Target, an ATP-grasp domain-containing protein from Hymenobacter (possibly one domain of it): MPDELLFVRQYVPLTADSERRFFVVAGTAYGAEKTSLPTALQPVLDALKPRLFYSLDVALTQAGVPVVVEVGDGQVSDLKEWTLVDFGASVLRSLAAVT

Starting design, a nanobody (VHH) of 119 residues: EVQLVESGGGVVQPGGSLRLSCAASGSDFSTNILAWYRQAPGKQRELVALILPGDNSDSADSVKGRFTISRVNAKDTVYLQMNSLRPEDTALYYCYMAEIDYRGPRPYWGQGTLVTVSS

Residues are numbered sequentially along each chain, so the nanobody numbers do not follow an antibody scheme. Every structure described here is a computed model, and whether a replacement raised, lowered or preserved binding was also judged by computation, not by measurement.

The site on the target is mostly nonpolar. Helical residues L84, V85, G88, A89, L92, L95 and A96 form much of it, with F53 from a strand and V76, L79 and T99 from loops. In the starting model, the binder's CDR2 lay over the target's L84: L50, L52, N56 and D58 all touched it, with L52 also reaching L79 and D58 reaching V85. In CDR1, I33 sat against V76 and L92. In CDR3, the Y96 side chain hydrogen-bonded to the backbone of L92, P105 met F53 and L95, and P107 covered L95, A96 and T99. The framework helped too. The Y37 side chain bonded to the backbone of G88, R45 used its own backbone to bond to R93, L47 rested on V85, G88 and A89, and W109 rested on A96.

## L50G/S57V

This mutant replaced two CDR2 residues, L50 and S57, and was predicted to bind far worse than the starting design, which stayed the working design. L50 had rested against the target's L84, while S57 made only marginal contact with it. Neither new residue could be placed reliably in the model. Glycine has no side chain to cover a leucine, which probably contributed, but the pair was not separated.

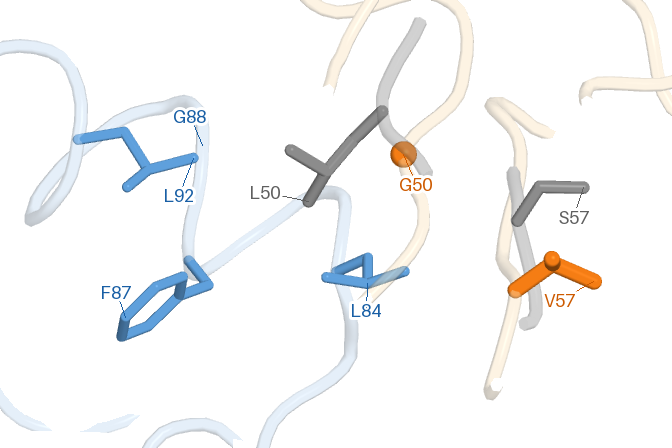
Close-up of L50G/S57V beside the target's L84, F87, G88 and L92, with the old side chain in gray, the new one in orange and the target in blue. These views use one predicted model apiece and draw its polar contacts as dashes; the text goes by what most predictions agree on, which may be fewer bonds.

## D58F/P107V

The replacements here were D58F in CDR2 and P107V in CDR3. Predicted binding was weaker, and the working design was kept. D58 had touched the target's L84 and V85, and P107 had covered L95, A96 and T99 at the other end of the site. The model gave no trustworthy position for F58 or V107. Swapping a small acid for a bulky aromatic ring may have disturbed the CDR2 contact, though V107 could equally be to blame.

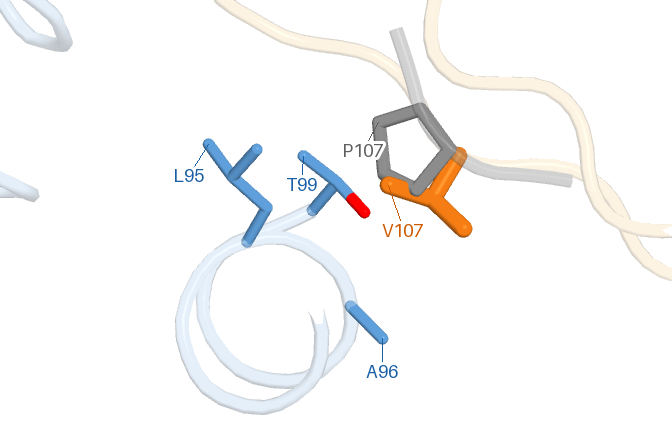
Close-up of P107V with the target's L95, A96 and T99.

## N56G/A98L

This mutant combined N56G in CDR2 with A98L in CDR3. It was predicted to bind worse, so the working design did not change. N56 had rested on the target's L84, whereas A98 had no lasting contact with the target. Neither replacement settled into a dependable pose. The likeliest loss is the N56 side chain, which glycine cannot replace, but a larger residue at 98 may also have been unwelcome.

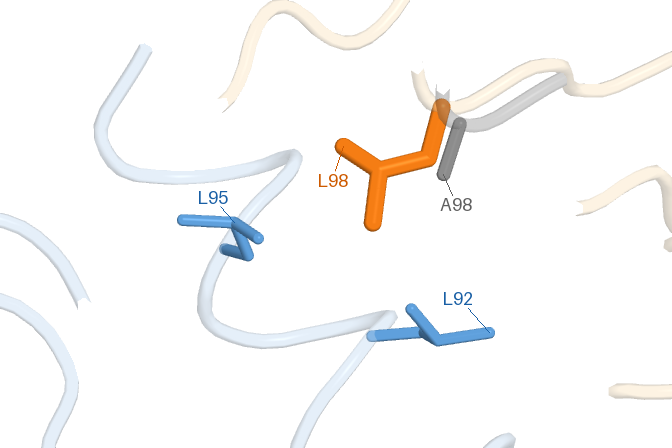
Close-up of A98L with the target's L92 and L95.

## D28N/L50I

D28N in CDR1 was paired with L50I in CDR2. The mutant was predicted to bind better and became the working design, carrying both replacements forward. Residue 28 had no steady contact with the target before or after. At position 50, isoleucine rested on L84 just as leucine had. The contacts therefore do not explain the gain, and nothing here shows which replacement produced it.

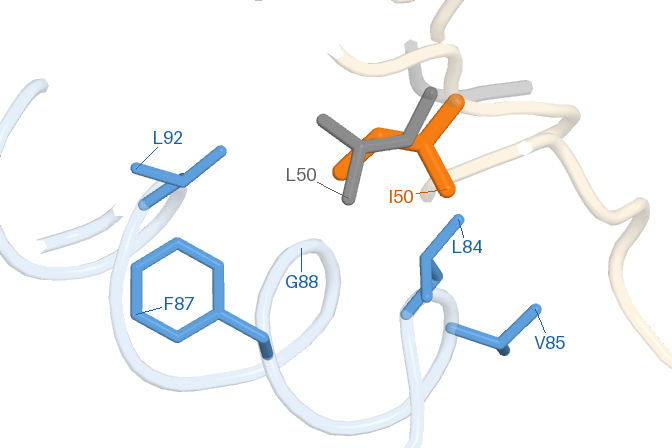
Close-up of L50I with the target's L84, V85, F87, G88 and L92.

## I50L/P105F

This mutant returned position 50 to leucine and put phenylalanine at 105 in CDR3. Predicted binding was far weaker, and the working design stood. L50 still touched the target's L84. P105 had met F53, V76 and L95; F105 kept F53 and L95, lost V76 and gained L92. So much contact survived that the contact list does not account for so large a drop. The bulk of the phenylalanine may have carried a cost that the list does not show.

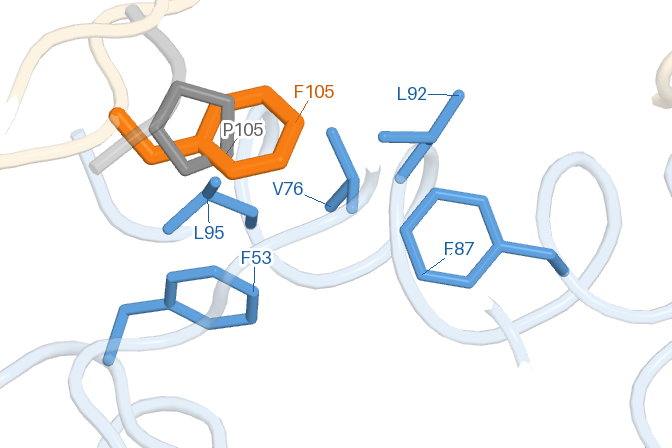
Close-up of P105F with the target's F53, V76, F87, L92 and L95.

## N56Q/D58W

Two CDR2 neighbors changed together, N56 to glutamine and D58 to tryptophan. The mutant was predicted to bind far worse and was not adopted. Both original residues had touched the target's L84, and D58 had also touched V85. Neither new side chain had a reliable modelled position. Tryptophan is much larger than aspartate and lacks its charge, so it was probably hard to fit in the same place, although N56Q may have added to the loss.

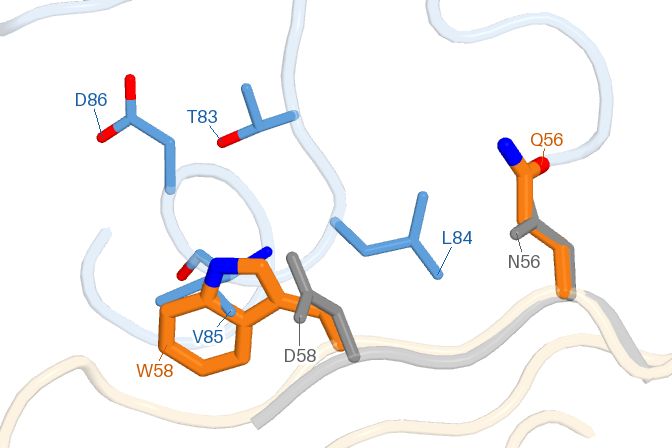
D58W and N56Q laid onto the earlier design's pose, with the target's T83, L84, V85 and D86.

## L52F/P107D

L52F in CDR2 and P107D in CDR3 made up this mutant. It was predicted to be harmful by a wide margin, leaving the working design in place. L52 had rested on the target's L84, and P107 on L95, A96 and T99. No firm contacts could be read for either replacement. A negative charge beside L95 and A96 is a plausible problem, since neither nonpolar side chain can pair with it. The effect of F52 remains unresolved.

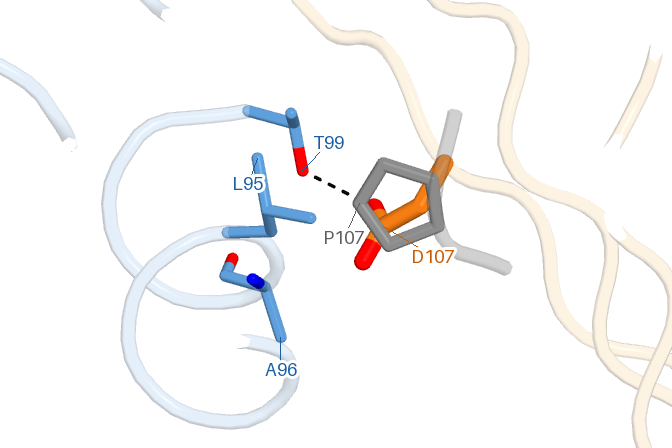
Close-up of P107D with the target's L95, A96 and T99.

## D58S/P105R

This mutant carried D58S in CDR2 and P105R in CDR3. Predicted binding was far weaker, and the working design was retained. D58 had touched the target's L84 and V85, while P105 had sat among F53, V76 and L95. The model was unsure of both new residues. Arginine brings a long, charged side chain to a nonpolar patch, which likely suited it poorly; serine, small like aspartate but uncharged, did not rescue the pair.

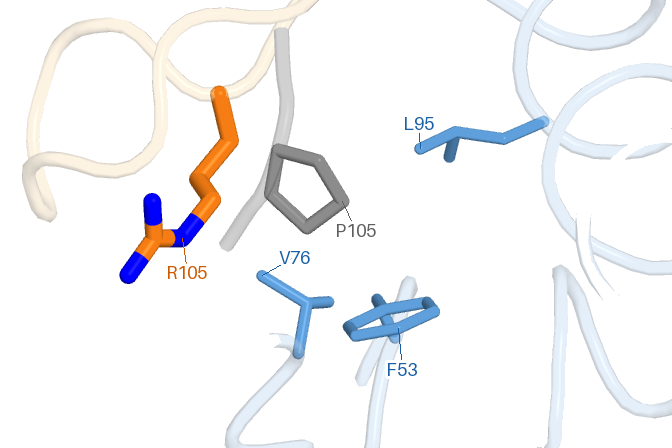
P105R laid onto the earlier design's pose, with the target's F53, V76 and L95.

## G104F/P107Y

Both replacements, G104F and P107Y, put aromatic residues into CDR3. The mutant was predicted to bind worse, and the working design remained. G104 had only grazed the target's F53, and F104 found no steady contact. Y107 kept P107's contacts with L95, A96 and T99 and added V98, while I50 gained L92. More contact did not bring better predicted binding. One possible reason is the cost of accommodating two bulky rings.

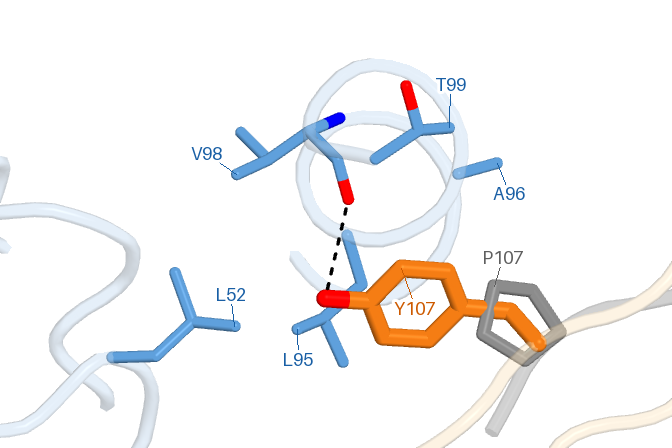
Close-up of P107Y with the target's L52, L95, A96, V98 and T99.

## N56L/D58E

Here N56 became leucine and D58 became glutamate, both in CDR2. Predicted binding was weaker, so neither was carried forward. L56 still rested on the target's L84. E58 kept contact with L84 and V85, and its side chain gained hydrogen bonds to their backbone. The visible contacts thus point the other way from the outcome. Glutamate's extra length may have been unfavorable despite its matching charge, but N56L cannot be excluded as the cause.

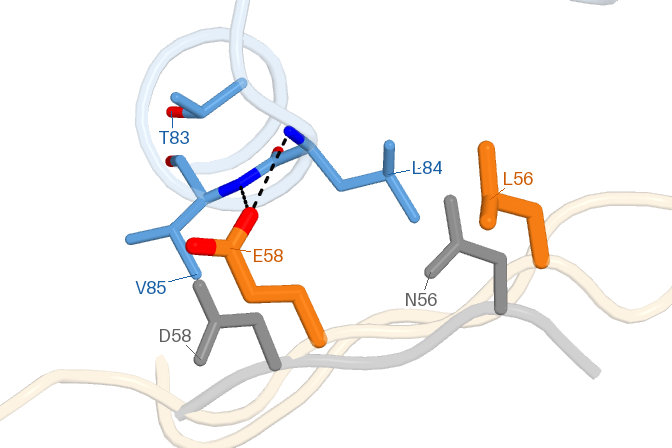
Close-up of D58E and N56L with the target's T83, L84 and V85.

## D58P/P107R

D58P in CDR2 was joined with P107R in CDR3. The mutant was predicted to bind far worse, and the working design was unchanged. The replaced residues had covered the target's L84 and V85 at one end and L95, A96 and T99 at the other. Neither replacement was placed with confidence. Proline removes the acid at 58 and arginine adds a charge near nonpolar residues at 107; either could have contributed.

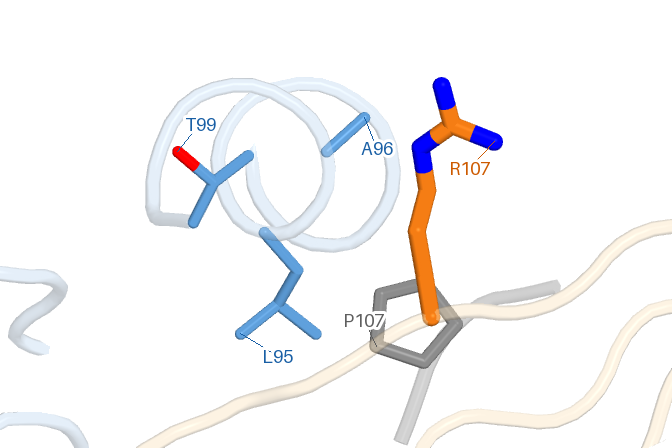
Close-up of P107R with the target's L95, A96 and T99.

## L52Y/P105D

This mutant put tyrosine at 52 in CDR2 and aspartate at 105 in CDR3. It was predicted to be strongly harmful, and the working design was kept. L52 had rested on the target's L84, and P105 on F53, V76 and L95. Both new side chains lacked a dependable pose. A charged aspartate among those three nonpolar residues is a likely mismatch, with the share due to Y52 unknown.

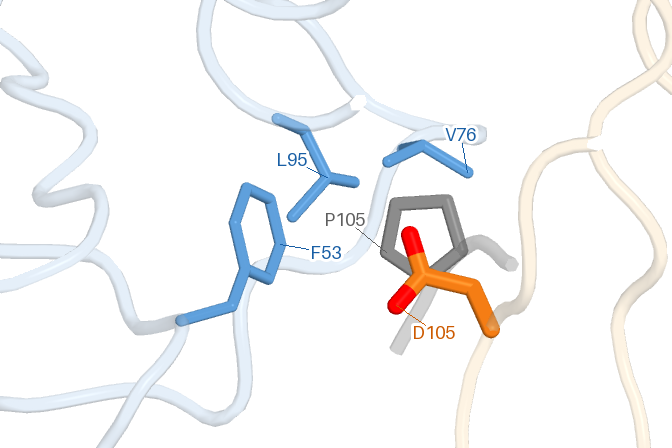
P105D laid onto the earlier design's pose, with the target's F53, V76 and L95.

## D58I/P105F

D58I was tested with P105F, which had appeared earlier alongside I50L. Predicted binding was again far weaker, and the working design held. D58 had touched the target's L84 and V85, and P105 had touched F53, V76 and L95. This time neither new residue was confidently placed. Isoleucine is nonpolar like its target neighbors, so greasiness alone was apparently not enough at 58, unless F105 caused the whole loss.

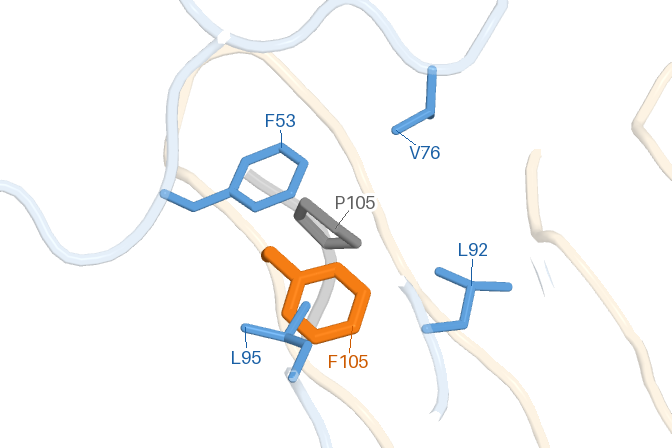
P105F laid onto the earlier design's pose, with the target's F53, V76, L92 and L95.

## I50R/Y96F

I50R in CDR2 and Y96F in CDR3 were combined. The mutant was predicted to bind far worse and was set aside. I50 had rested on the target's L84; Y96 had rested on L92 and hydrogen-bonded to its backbone. Neither replacement had a clear modelled position. Phenylalanine lacks the hydroxyl that tyrosine can use for such a bond, and arginine puts charge against a leucine, so both changes are plausible contributors.

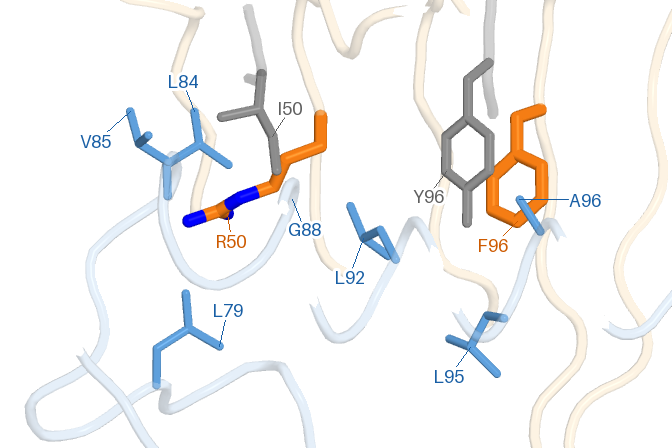
Close-up of I50R and Y96F with the target's L79, L84, V85, G88, L92, L95 and A96.

## L52S/N56R

This mutant made two CDR2 replacements, L52S and N56R. It was predicted to bind better and became the working design, with both carried forward. S52 and R56 each still touched the target's L84. Elsewhere, I50 gained V85, while the Y96 hydrogen bond to the L92 backbone was lost. Arginine's long side chain may have covered L84 well enough to offset the shorter serine, but the two effects were not separated.

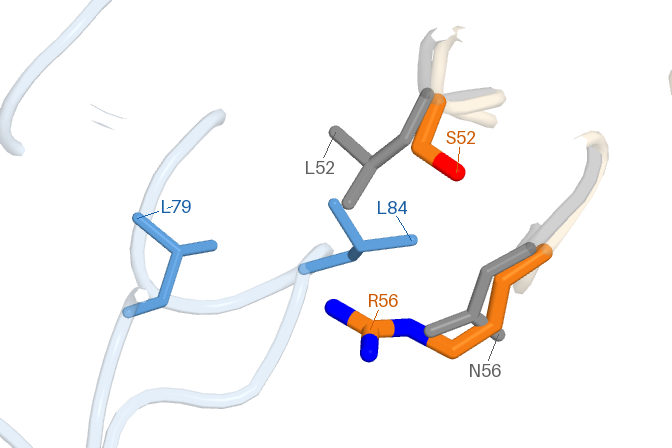
Close-up of L52S and N56R with the target's L79 and L84.

## I50L/Y102T

Leucine returned at position 50, now with Y102T in CDR3. The mutant was predicted to bind far worse, and the working design stayed. I50 had rested on the target's L84 and V85, and Y102 had made only slight contact with D73. Neither replacement could be located with confidence. Leucine and isoleucine are equally greasy, so a difference in shape may matter, but losing the Y102 ring could also have been responsible.

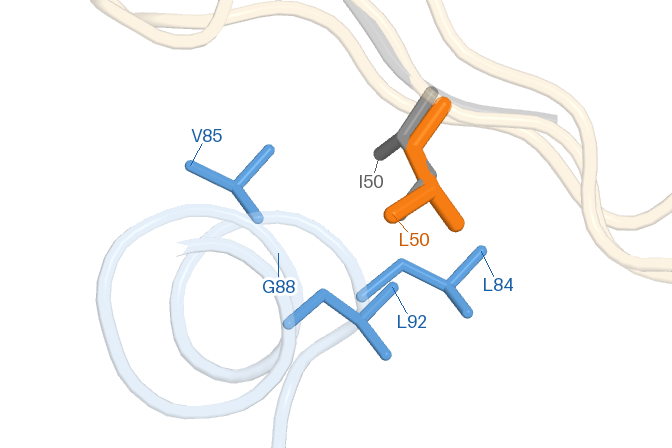
Close-up of I50L with the target's L84, V85, G88 and L92.

## D58I/P105L

D58I came back, this time with P105L. Predicted binding was far weaker, and the working design was kept. In that design D58 touched the target's V85, and P105 touched F53, V76, L92 and L95. Both new residues were left without a trustworthy pose. Leucine is nonpolar, so polarity does not explain a problem at 105; proline's rigidity may be part of what suits that position.

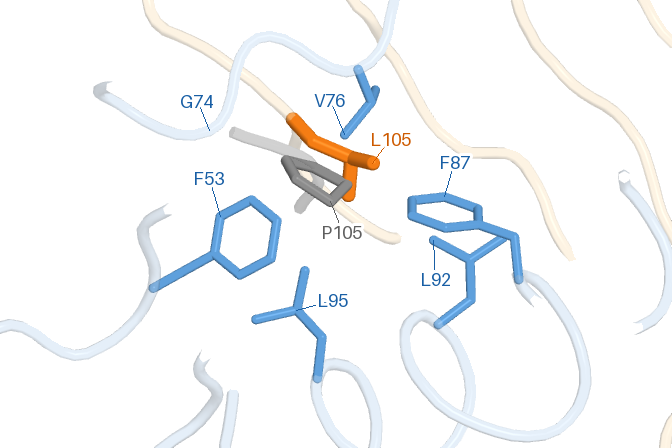
Close-up of P105L with the target's F53, G74, V76, F87, L92 and L95.

## S52M/P107T

The final mutant replaced S52 with methionine in CDR2 and P107 with threonine in CDR3. It was predicted to bind better and became the working design. S52 had touched only the target's L84; M52 reached V76 as well. P107 had touched A96 and T99; T107 rested on L95 and A96 and hydrogen-bonded to T99. I33 gained V76 and L92, and D58 gained L84, while I50 lost V85 and P105 lost L92. Methionine's longer nonpolar side chain and threonine's hydroxyl both fit the new contacts, though their shares are unknown.

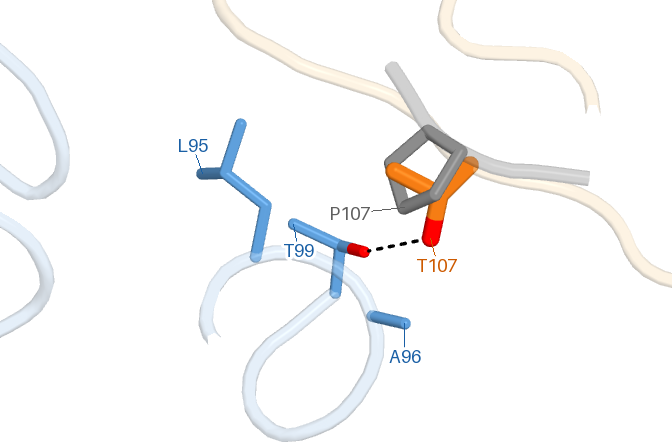
Close-up of P107T with the target's L95, A96 and T99.

## The best design

The last mutant was the overall best and was predicted to bind far better than the starting design. It differs by D28N, L50I, L52M, N56R and P107T.

Best design: EVQLVESGGGVVQPGGSLRLSCAASGSNFSTNILAWYRQAPGKQRELVAIIMPGDRSDSADSVKGRFTISRVNAKDTVYLQMNSLRPEDTALYYCYMAEIDYRGPRTYWGQGTLVTVSS

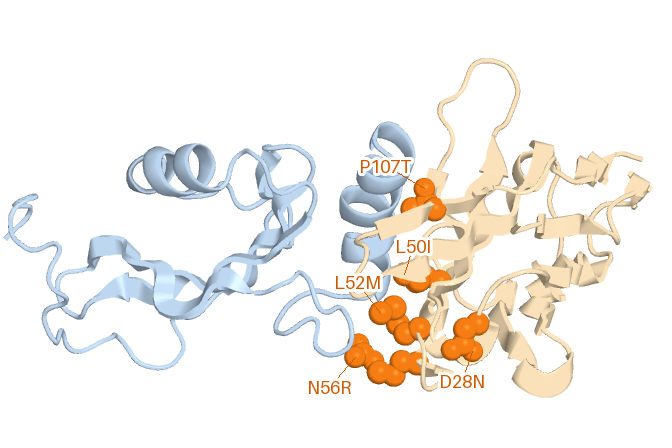
The whole final complex, with the target in pale blue, the binder in pale orange and the side chains that differ from the start as orange spheres.

## What this target wants from a binder

The predictions favor a mostly nonpolar surface with a few well-placed polar groups. In CDR2, position 50 calls for isoleucine against the target's L84: leucine, glycine and arginine all appeared in losing pairs. Position 52 accepted serine and then methionine, while phenylalanine and tyrosine lost alongside other changes, so a flexible nonpolar side chain looks safer than an aromatic one. Position 56 did best with arginine; glycine, glutamine and leucine were all in weaker mutants. D58 is best left alone, since none of its six substitutes, including glutamate, was in a winning pair.

In CDR3, P105 should also stay, as phenylalanine, leucine, arginine and aspartate all came with large predicted losses. Position 107 favored threonine, which can rest on L95 and A96 while bonding to T99. Valine, tyrosine, aspartate and arginine fared worse there, so bulk and charge are best avoided. Y96 is worth keeping for its bond to the L92 backbone, as are the unchanged I33, Y37, R45, L47 and W109, which were never tested. Because every mutant changed two residues, these are preferences rather than proven single effects, and a longer contact list did not guarantee stronger predicted binding.